The target is Cystatin-A-like, from Cyprinidae.

Target sequence: MSNFGGWSDIKLFNPEVKRICFEVRPEIEKKIGTDFKIFIPVVYSSQLVAGKNYMFKVLVNVDGDGVCVHALIFQALPCDGGELIVTEIQYPKSVDDPLIPPEHLQK

Starting minibinder sequence: DPEEEAEDFIEAILKAPSPEEQAEAIVEFIEKYKSKFDPKAAEKVIKLIMRLFKLIFKVAKKNDGEDPDELEPLIREIIRELLYILFNQ

Modelled complex:
Amino acid sequence: MSNFGGWSDIKLFNPEVKRICFEVRPEIEKKIGTDFKIFIPVVYSSQLVAGKNYMFKVLVNVDGDGVCVHALIFQALPCDGGELIVTEIQYPKSVDDPLIPPEHLQK
Amino acid sequence: DPEEEAEDFIEAILKAPSPEEQAEAIVEFIEKYKSKFDPKAAEKVIKLIMRLFKLIFKVAKKNDGEDPDELEPLIREIIRELLYILFNQ
Repeated sequence: MSNFGGWSDIKLFNPEVKRICFEVRPEIEKKIGTDFKIFIPVVYSSQLVAGKNYMFKVLVNVDGDGVCVHALIFQALPCDGGELIVTEIQYPKSVDDPLIPPEHLQK
Repeated sequence: DPEEEAEDFIEAILKAPSPEEQAEAIVEFIEKYKSKFDPKAAEKVIKLIMRLFKLIFKVAKKNDGEDPDELEPLIREIIRELLYILFNQ
């Protein structure tokens, strides 16, 4: 059941999505400007477009009440080469902050 | 055999030598069982998992150098509730 304009319900990571999340980890760290000591994918949502969008919640800091990154990733279709692009980052986020896709992708 | 599975995961989490390894043990538990959760229970499952992460990180930060077993009953309760959802949904 979708909650935001074609976005999936919040899901736990599976092996394929986890691989995608770790593949884009260097770009996430570069865009934030920090090399994280921990990087633990927690939950995600996805949206079918011409390709696929992912919204990841990743736990990156254990200090205080925990700090997360919410990252938006675009995966191109296989026929287009399957490129992964980090399109938006929301940081810092708390563990309790909901995954909310950017407004221009809601609908 | 859910009780034996629960004890195995509880021990793996509690005996892990660092908060990072405790978090990894939680992720391995999730990976093992995620396909068996009823979609109707997914929100509750996610909330319980988030509570579990918060507990292990609070222990690590407050009790640097202390015995992490002070929160063991709370961790046990959450793991047992997760497995109860799995086997009685």

All structures and binding effects described here are inferred by computation, not measured.

The first round examines K34M and F57I, which together enhance predicted binding. On binder helix 2, M34 keeps the lysine's contacts with target F13 and N14 and adds P15. On helix 3, I57 retains target V62 but trades L59 for the loop residues D65 and G66. Either improved fit could account for the gain, and both replacements enter the parent sequence.

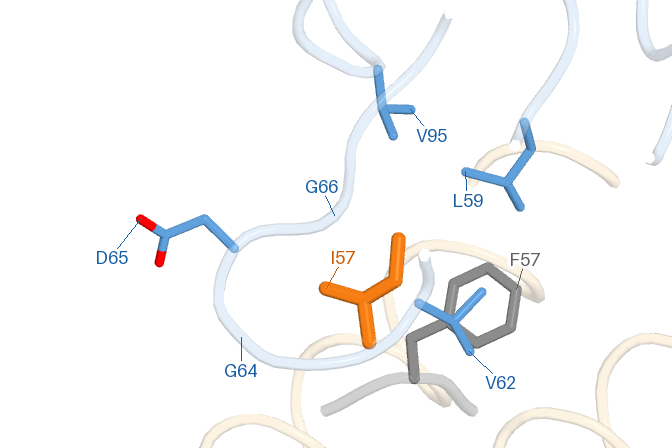
F57I near target L59, V62, D65 and G66, with the old side chain gray, the new one orange and target residues blue. Here and below, any dashes link polar atoms that lie close in one sampled model; a bond that most other predictions lack is treated as absent in the text.

Carrying I49M and I56L, the binder roughly matches the parent sequence in predicted binding. The longer M49 on helix 3 reaches target V42 as well as L12, to no evident benefit, while position 56 makes no lasting contact in either form. Neither replacement is kept.

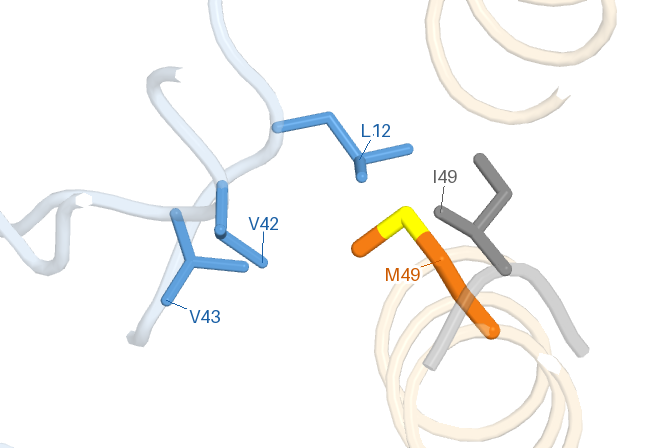
I49M near target L12, V42 and V43.

Assessed with E31K and K54Q, the binder is predicted to underperform the parent sequence. Binder E31 and K54 ordinarily form salt bridges with target K18 and D96, respectively. The variant cannot be placed reliably, but reversing one charge and removing the other plausibly costs both pairings. The parent sequence stands.

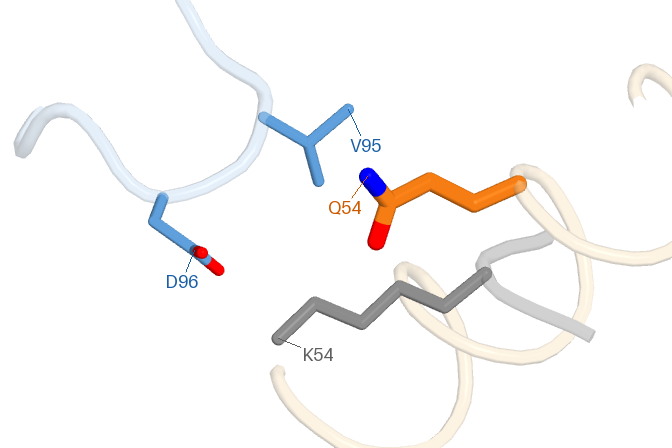
K54Q near target V95 and D96.

In this model, I46Y, M50S, F53D and I57V appear to leave the binder far worse at binding, and they are discarded. The original helix 3 side chains cover a largely nonpolar target surface that includes I10, L12, V42, L59, V62 and V95. No dependable pose emerges, though putting serine and aspartate against such a surface is a likely liability.

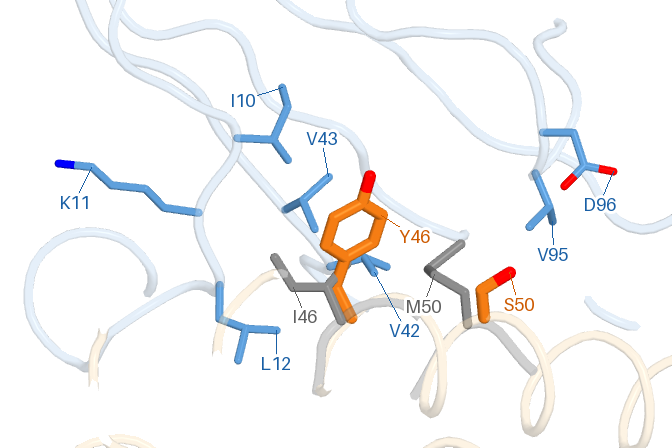
I46Y and M50S, laid onto the earlier design's pose, near target I10, L12, V42, V43 and V95.

There is reason to expect that M34Q makes binding stronger. Glutamine keeps target N14 and exchanges F13 and P15 for L12, while binder I46 loses target V43. An amide may suit this partly polar loop better than methionine, although the contacts alone do not explain the gain. Q34 is carried forward.

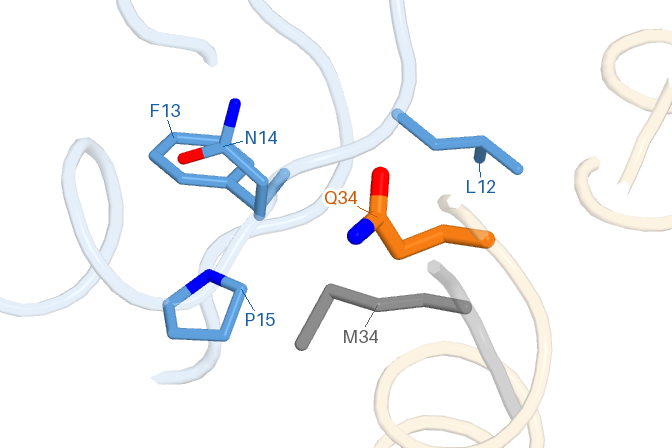
M34Q near target L12, F13, N14 and P15.

The next round examines A23I, E43R and M50L, which enhance predicted binding. On helix 2, I23 rests against target I40 and L59, which alanine only grazed. On helix 3, R43 forms a salt bridge with target D9, where glutamate had no stable partner. L50 keeps target V95 but gives up V42 and K57, and binder F37, V45 and I46 gain nonpolar contacts. Better filling and charge pairing may both contribute, and all three replacements are kept.

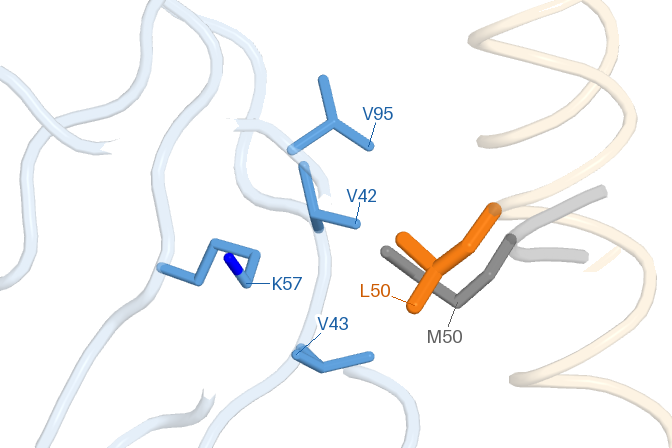
M50L near target V42, V43, K57 and V95.

With K32G, A42T, F53I and K61N, the binder outperforms the parent sequence in modelled binding. Where K61 simply lay against target G64, N61 hydrogen-bonds to the backbone of V62 and G64. I53 adds target V95 to V42, T42 brushes I10 instead of L12, and position 32 stays off the interface. Binder Q34 also gains a hydrogen bond to the backbone of target F13. The new backbone bonds are a plausible cause, though no replacement is isolated. All four join the parent sequence.

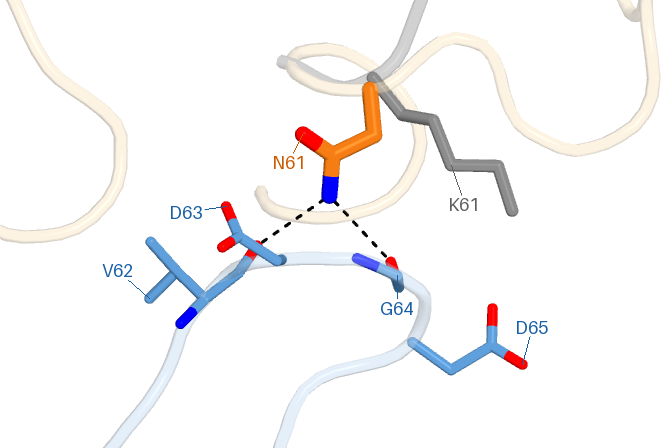
K61N near target V62, D63, G64 and D65.

Assessed with E20K and E28D, both on helix 2, the binder is predicted to perform like the parent sequence. D28 turns a marginal contact with target K18 into a salt bridge, while K20 keeps target I38 but loses V62. The effects may cancel or may both be small, and the pair is not adopted.

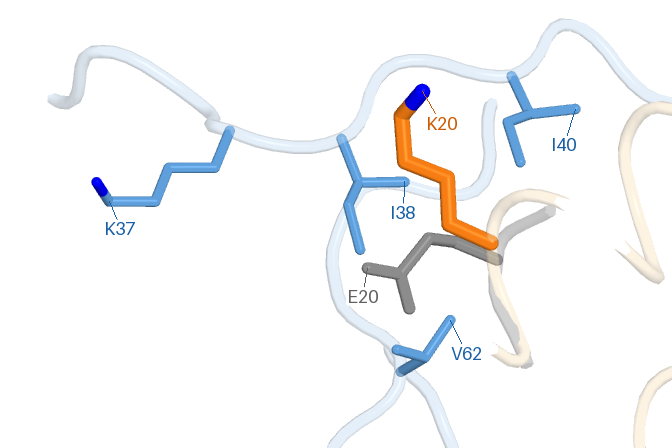
E20K near target K37, I38, I40 and V62.

In this model, E20W, E28A, E31D and R43F appear to weaken binding. F43 forfeits the salt bridge to target D9, and A28 loses a faint contact with K18. D31 still pairs with target K18 but leaves F13, while W20 finds no partners beyond those of glutamate. The lost bridge may be part of the cost, and the set is dropped.

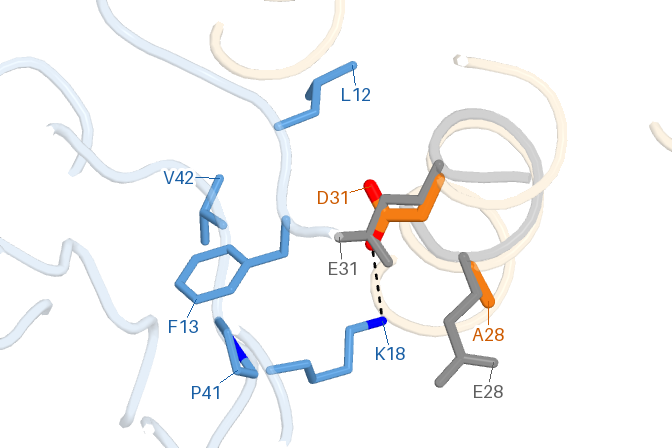
E31D and E28A near target L12, F13 and K18.

There is reason to expect that E31D, R43K, V45W and I57N make binding much weaker. The pose shifts, and the salt bridges to target K18 and D9 disappear even though binder positions 31 and 43 keep their charges. W45 finds no stable partner, and N57 only skims target I38 and V62, where isoleucine sat against V62, D65 and G66. The damage seems spread across the interface, and nothing is retained.

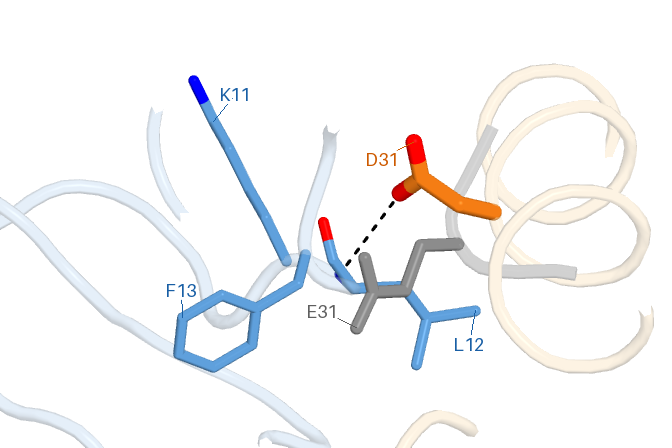
E31D, with the old binder laid onto the new pose, near target K11, L12 and F13.

Here E20L is examined alone, and it diminishes predicted binding. Leucine keeps target I38 but moves from V62 to I40, and binder P19 also loses V62. A looser hold on that loop may outweigh the added nonpolar surface, so E20 stays.

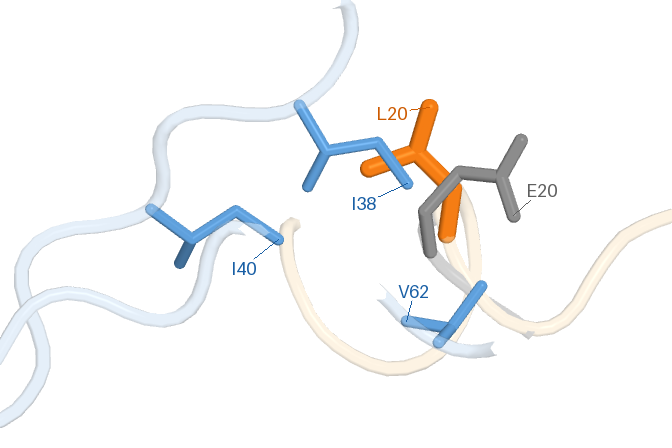
E20L near target I38, I40 and V62.

Carrying E24F and I57H, the binder falls far below the parent sequence in predicted binding. F24 on helix 2, like the glutamate, hardly reaches target I40. H57 keeps the isoleucine's partners, adds target L59 and hydrogen-bonds to the V62 backbone, but binder N61 loses its own bond there and P19 loses that residue too. Histidine may compete with N61, although the contacts do not clearly explain so large a loss. Both replacements are rejected.

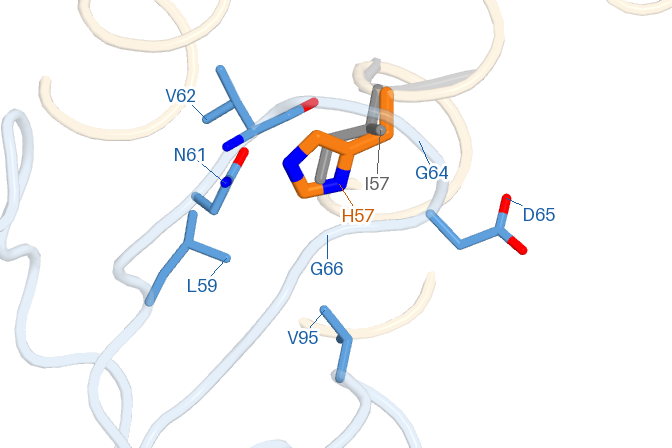
I57H near target L59, V62, D65 and G66.

Assessed with A25V, E28D, F37L and K62T, the binder is predicted to outperform the parent sequence. D28 again bridges to target K18, while binder positions 25 and 62 remain out of contact. In a binder loop, L37 eases away from target L12 as I30 regains it. Binder E31 shifts from target F13 to N14 and P15, and Q34 loses its backbone bond. The added bridge may help, but it brought no net gain alongside E20K, so the credit belongs to the set. All four are carried forward.

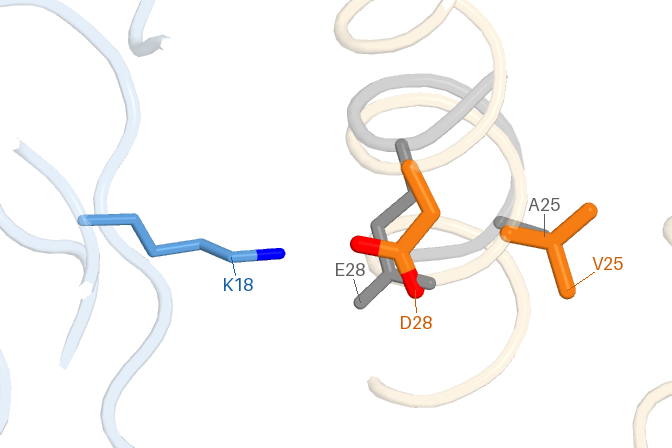
E28D and A25V with target K18.

In this model, E20I, E24H, E31Y and L50I appear to leave the binder worse at binding. I20 and H24 keep their predecessors' partners, and I50 settles against target V95 and D96. Y31 meets target L12, F13 and V42 and bonds to the backbone of P41 and V42, but surrenders the salt bridge to K18. The new contacts may not repay that loss, and the parent sequence is unchanged.

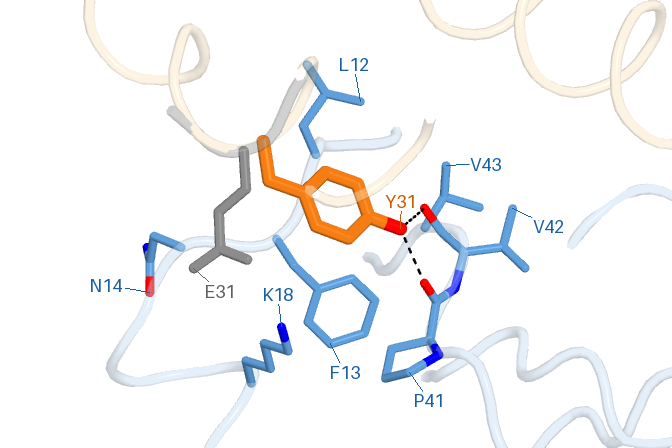
E31Y near target L12, F13, K18, P41 and V42.

There is reason to expect that R43M, K54N and I57N make binding weaker. M43 abandons target D9, N54 reduces the salt bridge with D96 to a hydrogen bond, and N57 holds only V62. Binder D64 also comes near the like-charged target D65. Poorer charge pairing and less coverage of the loop are likely causes, and none of the replacements is kept.

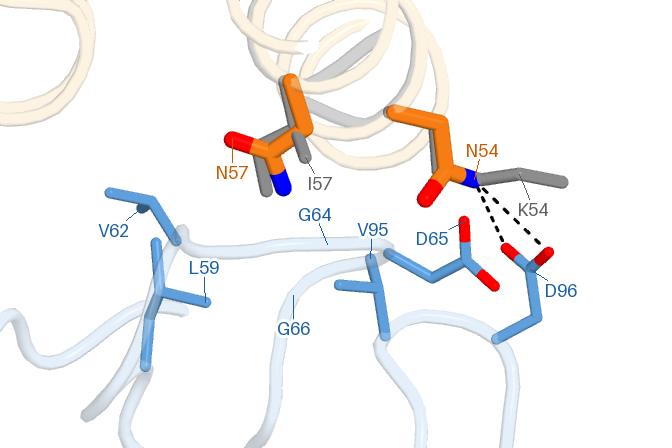
I57N and K54N near target V62, D65, G66, V95 and D96.

Here V27L, D28N, L50M and I53L are examined, and predicted binding is essentially unaffected. L27 on helix 2 remains a marginal contact, and N28 holds target K18 by a hydrogen bond instead of a salt bridge. M50 fits more closely against target V42, V43 and K57, while L53 loses V95. Gains and losses may balance, and the parent sequence stands.

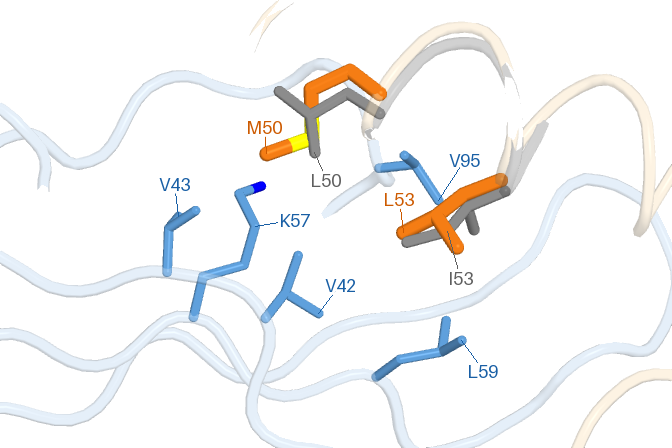
L50M and I53L near target V42, V43, K57 and V95.

The best design is the parent sequence established in the thirteenth round, which is predicted to bind far better than the starting design. It carries A23I, A25V, E28D, K32G, K34Q, F37L, A42T, E43R, M50L, F53I, F57I, K61N and K62T.

Final sequence: DPEEEAEDFIEAILKAPSPEEQIEVIVDFIEGYQSKLDPKATRKVIKLILRLIKLIIKVANTNDGEDPDELEPLIREIIRELLYILFNQ

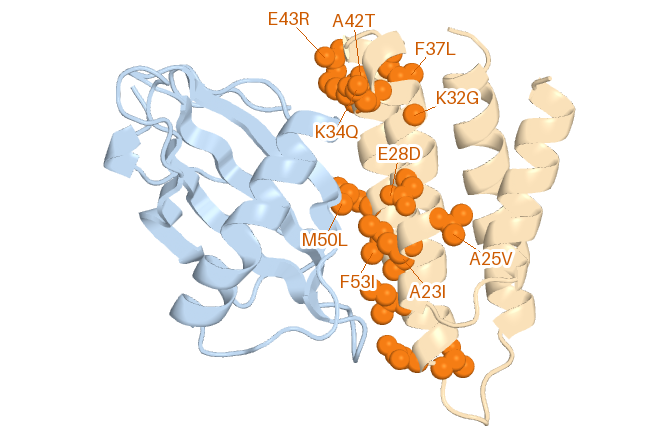
The final complex, with the target pale blue, the binder pale orange and side chains that differ from the start as orange spheres.

For this target, the predictions favor a nonpolar center presented by binder helices 2 and 3. Binder I23 meets target I40 and L59, binder I30, V45 and I46 gather around target L12, binder I53 covers target V42 and V95, and binder I57 lies along the target loop at V62, D65 and G66.

Around that center they favor complementary charges: acids at binder positions 28 and 31 for target K18, arginine at 43 for target D9, and lysine at 54 for target D96. Amides suit two loop contacts, with binder Q34 beside target L12 and N14, and binder N61 bonded to the backbone of target V62 and G64.

The predictions disfavor leucine at binder position 20, as well as sets of replacements that break the salt bridges at 31, 43 or 54 or put polar side chains at 50, 53 or 57. Only the preferences at positions 20 and 34 rest on single replacements, and the rest are inferred from combinations. Extra contacts are no assurance of better predicted binding when they displace an existing salt bridge or backbone hydrogen bond.